# Minibinder mutations against a phage head-tail adaptor

The target was a phage head-tail adaptor from Aurantimonadaceae, possibly a single domain of the protein.

Target sequence: MTAKRLFIDPGLLRELAVLERPSETPDGMGGALIEWVAVGSVSIHIEPVSARRFERFDQAQGETRLRVLCRTAETIVRGRRFRIGERRLFIEAVYDPDESGRYLLCLCREEAQ

Starting minibinder (63 residues): HLYVEITKEGDSPEEIRLYNEAKRKVLKILKSSLSYDEKEKKLRKVVKEYRKKIISASLRRHQ

Structure prediction before any mutation:
Amino acid sequence: MTAKRLFIDPGLLRELAVLERPSETPDGMGGALIEWVAVGSVSIHIEPVSARRFERFDQAQGETRLRVLCRTAETIVRGRRFRIGERRLFIEAVYDPDESGRYLLCLCREEAQ
Amino acid sequence: HLYVEITKEGDSPEEIRLYNEAKRKVLKILKSSLSYDEKEKKLRKVVKEYRKKIISASLRRHQ
């Protein structure tokens, strides 16, 4: 098990994602077009989901919850999303997992395609 | 009120062209004088059509 003292090991941050923010274009009638605009690239680690009951349901029924580890950055906030190829991980919460100020753990949802 | 989301898959010229086409069509429908129900029907068709085209273009890029 490589994670004995390395639950927050920077070597785990091997997936490159694009961080995106939402941008609205109003239609003048109370509606809007929503676009996602790239903010920058972020190296991340997606923690495997072990919740059996919800994992099966979410994958079959529309969404999966994931934990994403990355280095601390002010740009990584709730309401933005990570994009990795066709995957889109919507950030619902962000916190400092070891209180070191070096890392963020993002609680994300991923919608089925 | 209608909120319509569009997203790129990649930055190839074909994908960018399709994205910009979808954006123009969506804005035209949103800003039109059509009823809510007519807008929803047209938007659903446009989003579905372009999502399919953009995904196909992204797959060709990876080959």

The site comprised target strand residues E20, R21, T25, P26, A32 to A38, R81, R83 and R88, with loop residues D27 and M29 to G31. The binder's first strand paired with the target backbone at A32 and I34, while its first helix lay against target T25, D27, L33 and E35. All structures and outcomes here were computed, and experiments might show different effects. Every mutation was made in the binder and compared with the best design so far.

## Trial 1

With I6->L, Y19->S and K31->R, predicted binding was reduced. Strand residue I6 had packed on target L33, while Y19 and K31 in the first helix had met target E35 and D27, respectively. The variant had no reliable placement, leaving the cause unresolved, and was discarded.

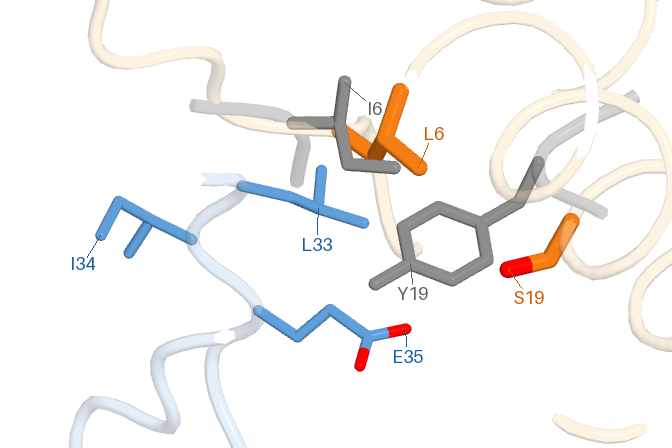
I6->L and Y19->S near target L33, I34 and E35, with old side chains gray, new ones orange and target residues blue. These views use one predicted model apiece and draw its polar contacts as dashes; only those that persist from model to model count as bonds in the text.

## Trial 2

The strand mutations E5->W and K8->M were predicted to diminish binding greatly and were dropped. E5 had formed a salt bridge with target R81, and K8 a backbone hydrogen bond to target R83. No dependable complex emerged, but uncharged tryptophan could not have replaced the salt bridge.

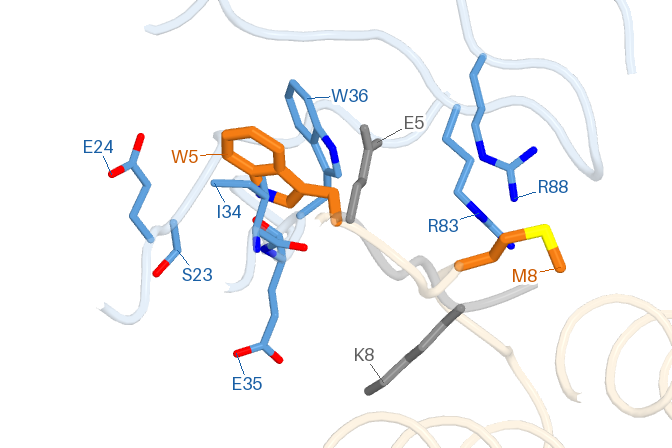
E5->W and K8->M near target W36, R83 and R88.

## Trial 3

Under H1->N, I6->L and Y19->S, the modelled interface deteriorated. Terminal H1 had hydrogen-bonded to the backbone of target M29 and rested on target G30. The docking was uncertain. This rejected variant shared I6->L and Y19->S with trial 1, suggesting that the starting design tolerated that pair poorly.

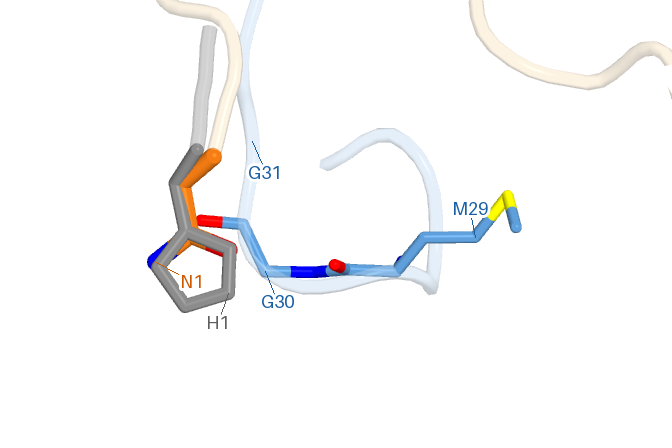
H1->N near target M29, G30 and G31.

## Trial 4

K31->R alone left predicted binding essentially unchanged. Arginine kept the helix's contact with target D27 and added a hydrogen bond to the backbone of target P26. Binder K8 lost its bond to target R83, perhaps offsetting the gain. The starting design was retained.

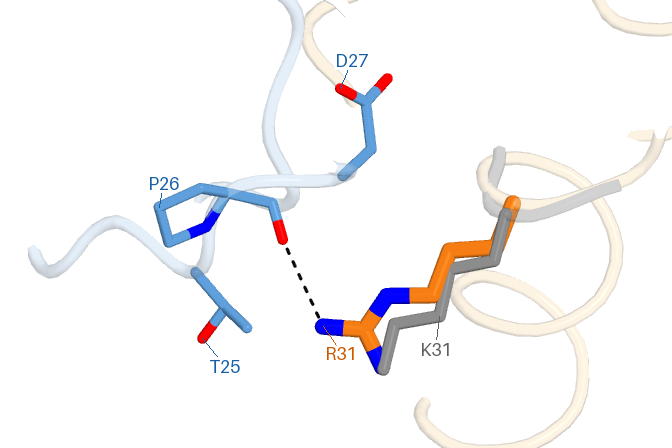
K31->R near target T25, P26 and D27.

## Trial 5

S58->I, in the second helix, was predicted to diminish binding and was not kept. Serine had only grazed target E86. A hydrophobic group might have suited that charged neighbor poorly, but the variant's position was too uncertain to explain the result.

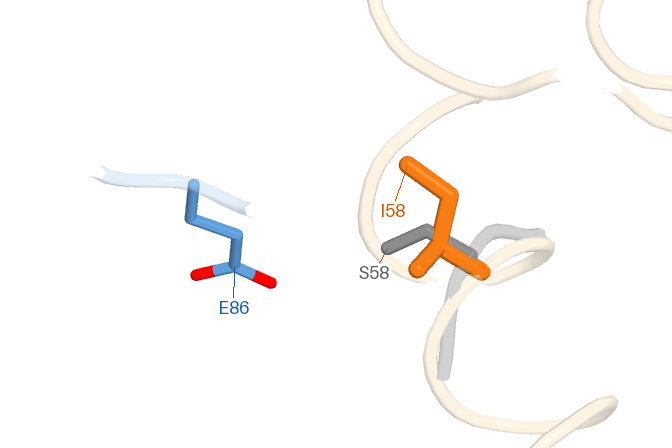
S58->I near target E86.

## Trial 6

With I6->L, K31->R and I54->Q, predicted binding was improved, and all were carried forward. L6 still packed on target L33, and its backbone pairing extended from target I34 to W36. R31 again reached target P26. Position 54, in the second helix, made no lasting target contact with either side chain. Since K31->R alone had been neutral, the gain probably involved one or both of the other mutations.

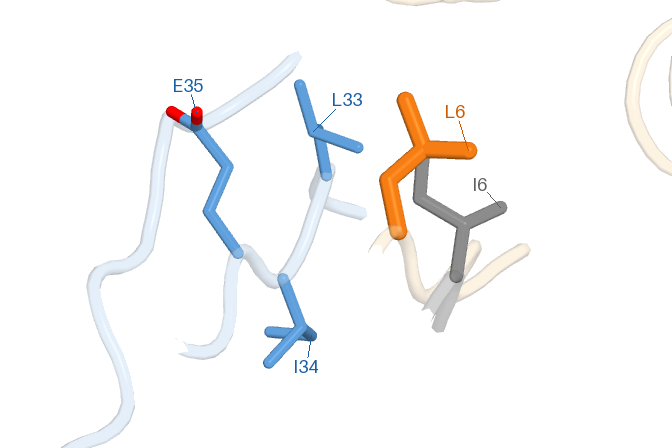
I6->L near target L33, I34 and E35.

## Trial 7

H1->N and Y19->S were predicted to boost binding, and both were adopted. N1 rested on target G30 as histidine had. S19 preserved the hydrogen bond to target E35 but gave up tyrosine's packing. Elsewhere, binder L30 shifted from target L33 to D27, and binder R51 gained a salt bridge with target E86. Both mutations had appeared in trial 3, so their effect evidently depended on the surrounding sequence.

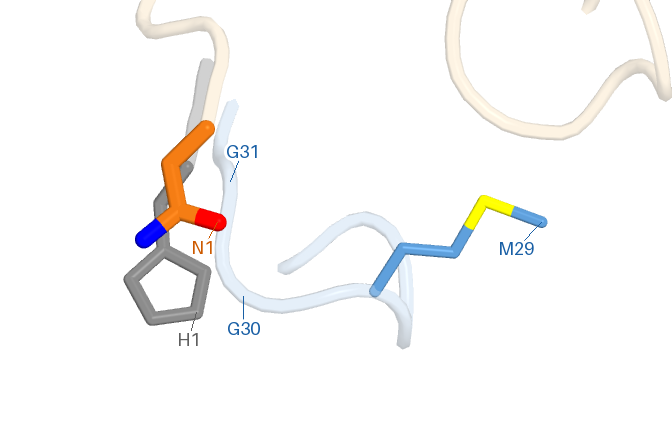
H1->N near target M29, G30 and G31.

## Trial 8

After K8->R, the modelled interface improved, giving a new best design so far. Lysine had by then packed on target E35 and paired with the backbone of target W36. Arginine formed a salt bridge with E35, packed on target V37 and extended the pairing to target A38. Its long reach and broad charged tip probably outweighed both the nearby positive charge of target R21 and the loss of binder R51's salt bridge.

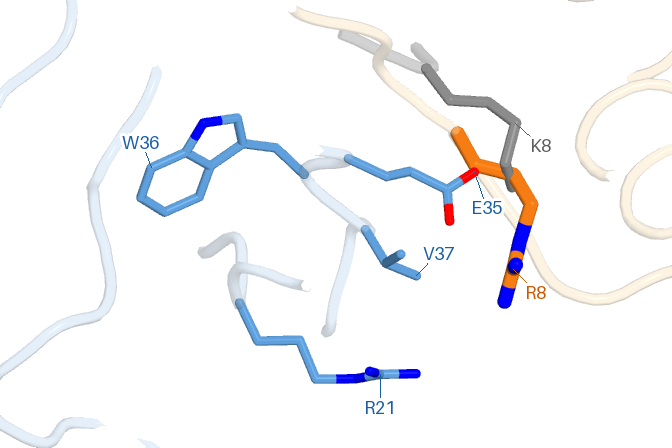
K8->R near target R21, E35, W36 and V37.

## Trial 9

Y3->E, L6->F and K23->H sharply reduced predicted binding and were discarded. Strand residue Y3 had covered target G31 and A32, L6 had packed on target L33, and helix residue K23 had formed a salt bridge with target E35. No trustworthy arrangement was found. Lost aromatic packing, crowding by phenylalanine or histidine's weaker charge could each have contributed.

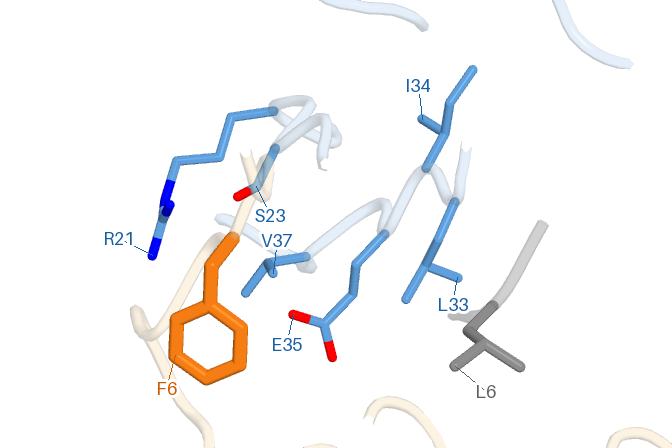
L6->F near target L33, I34, E35 and V37.

## Trial 10

L6->G alone was predicted to diminish binding severely, so leucine stayed. The complex could not be modelled with confidence. Glycine removed the side chain that had packed on target L33, and its flexibility probably weakened the strand pairing with target I34 and W36.

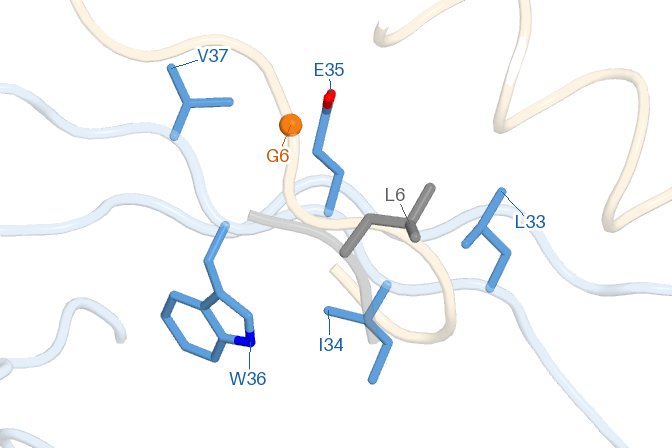
L6->G near target L33 to V37.

## Trial 11

With E9->W, L30->Y and K39->N, the modelled interface deteriorated markedly, and the variant was set aside. Loop residue 9 traded its salt bridge with target R83 for a faint touch on target A38. Helix residue 30 moved from target D27 to M29, and residue 39, in the second helix, lost its marginal contact with M29. Binder L2 and Y3 also lost their hydrogen bonds to target A32 and G30, suggesting that the start of the strand had loosened.

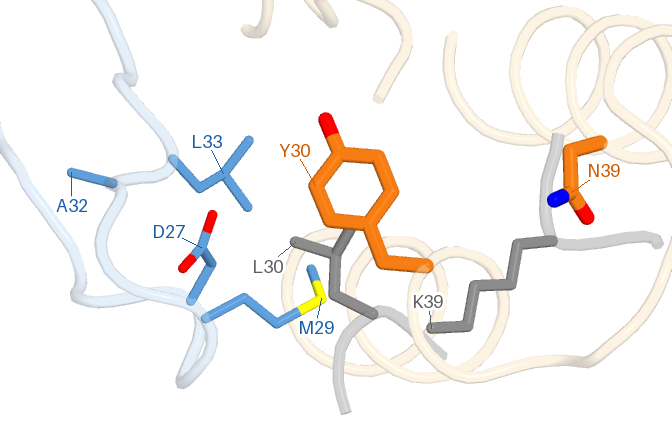
L30->Y and K39->N near target D27, M29, A32 and L33.

## Trial 12

Predicted binding was greatly reduced by L2->Q, E5->S and R31->F, and none was kept. Strand residue L2 had paired with target A32. The new contacts were uncertain, but serine could not reproduce E5's salt bridges with target R81 and R88, nor phenylalanine's ring R31's hydrogen bond to target P26.

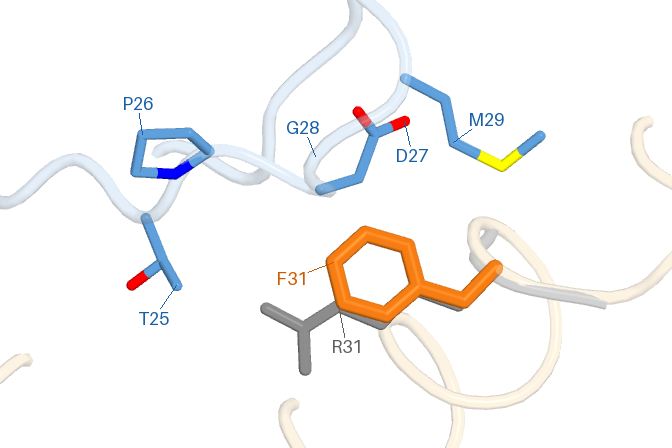
R31->F near target T25, P26, D27 and M29.

## Trial 13

V4->I and E5->G were predicted to diminish binding strongly and were rejected. V4 had paired with target A32 and I34 and packed on target L33. No reliable complex was obtained. Isoleucine was a conservative replacement, whereas glycine removed a charge and made the strand more flexible, so E5->G was the likelier cause, though untested alone.

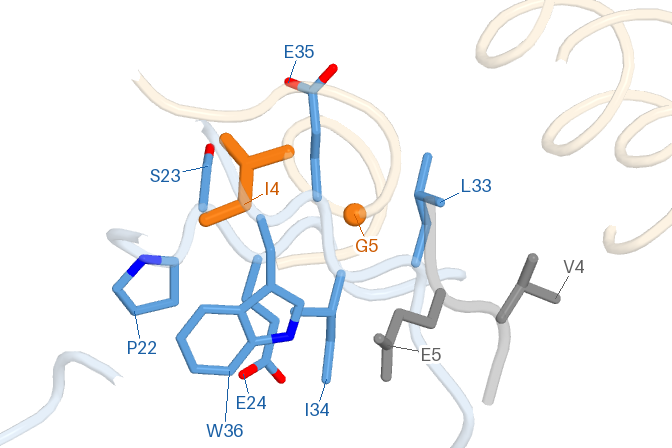
V4->I and E5->G near target L33, I34, E35 and W36.

## Trial 14

With L6->I, T7->I and D11->Q, the modelled interface improved, and all were carried forward. The restored I6 kept its backbone pairing and packed on target E35 as well as L33. T7 had merely brushed target E20, W36 and R81, whereas I7 packed on target R83. Loop residue 11 remained peripheral, shifting from target V37 to A38. The strand-favoring isoleucines may have helped, but no mutation was isolated.

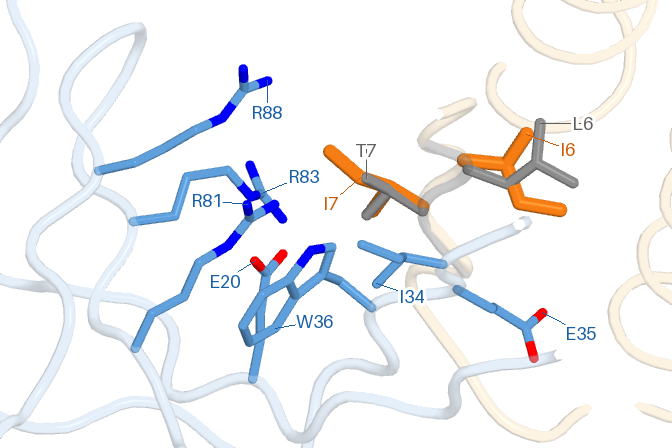
L6->I and T7->I near target E35, W36, R81 and R83.

## Trial 15

E5->Y, I7->H and S19->Y greatly reduced predicted binding and were not adopted. The variant lacked a credible placement. Tyrosine removed the negative charge facing target R81 and R88, and histidine replaced the aliphatic surface against target R83. Y19 had bonded to target E35 in earlier designs, making it a less obvious cause.

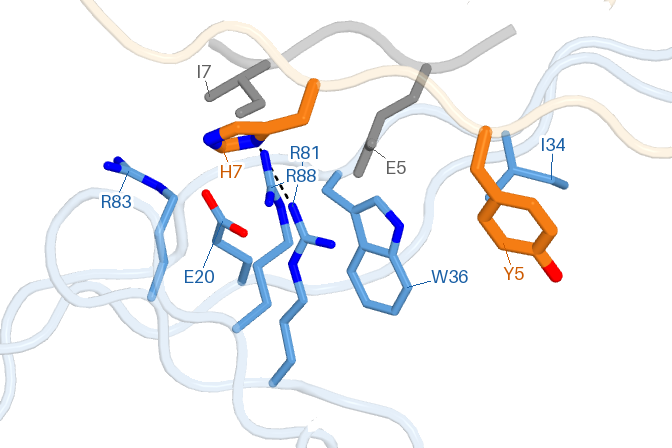
E5->Y and I7->H near target W36, R81, R83 and R88.

## Trial 16

Following L2->M, R8->Y and V26->L, the modelled interface deteriorated substantially, and the variant was dropped. L2 had contributed backbone pairing, and V26, in the first helix, had packed on target L33. The binding geometry was unresolved, although losing R8's salt bridge with target E35 was a plausible cost.

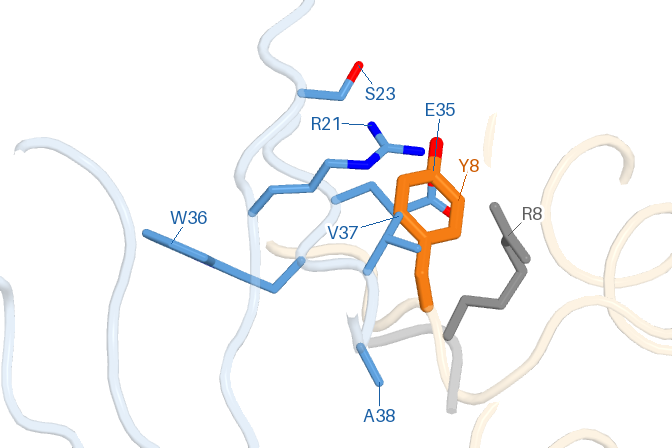
R8->Y near target R21, E35, W36 and V37.

## Trial 17

V4->F, I6->R and L30->N were predicted to diminish binding greatly and were discarded. V4 and I6 had both packed on target L33, and L30 on target D27. No convincing complex was modelled. A bulky ring and a charge may have disrupted the hydrophobic cluster around L33.

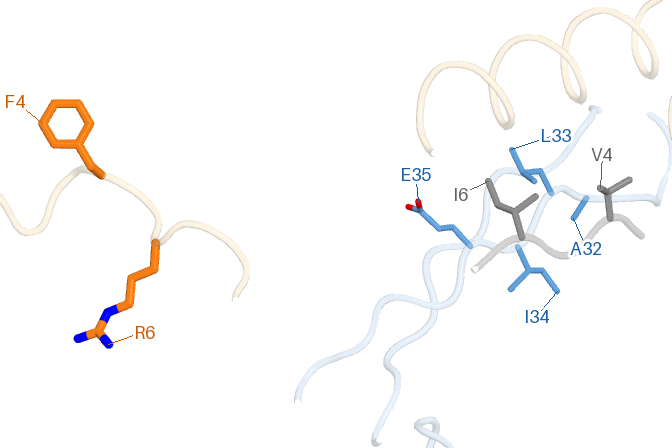
V4->F and I6->R near target A32, L33, I34 and E35.

## Final design and target preferences

The best design came from trial 14, with a confidently modelled interface and predicted binding greatly improved over the start. It carried H1->N, T7->I, K8->R, D11->Q, Y19->S, K31->R and I54->Q.

Final sequence: NLYVEIIREGQSPEEIRLSNEAKRKVLKILRSSLSYDEKEKKLRKVVKEYRKKQISASLRRHQ

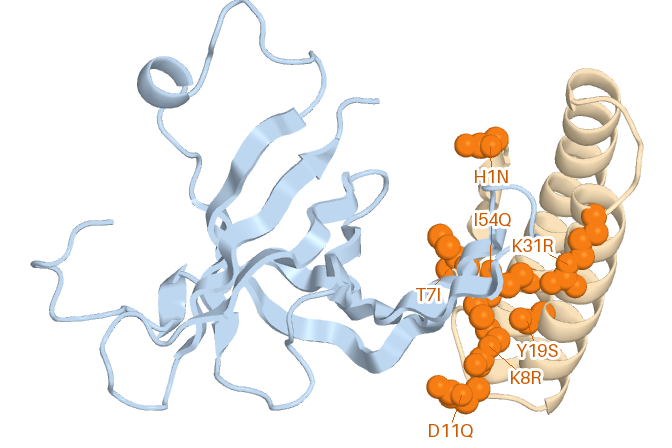
The final complex, with the target pale blue, the binder pale orange and side chains differing from the start as orange spheres.

The predictions favored a binder strand, spanning positions 2 to 8, paired along target A32 to A38. Target L33 was best served by aliphatic side chains: binder V4, isoleucine or leucine at position 6, V26 and L27. Binder Y3 covered target G31 and A32, and I7 lay against target R83.

Around this core, the favored designs matched charges. Binder E5 faced target R81 and R88, and binder E9 faced target R83. Target E35 was met by binder R8, K23 and a hydrogen-bond donor at position 19. Arginine at binder position 31 reached the target loop but brought no predicted gain alone.

The predictions argued most directly against glycine at binder position 6 and, less strongly, isoleucine at 58. They also disfavored every variant that replaced E5, put an aromatic residue at 4, 6, 8 or 9, or put a charge at 6, although those mutations were tested only alongside others.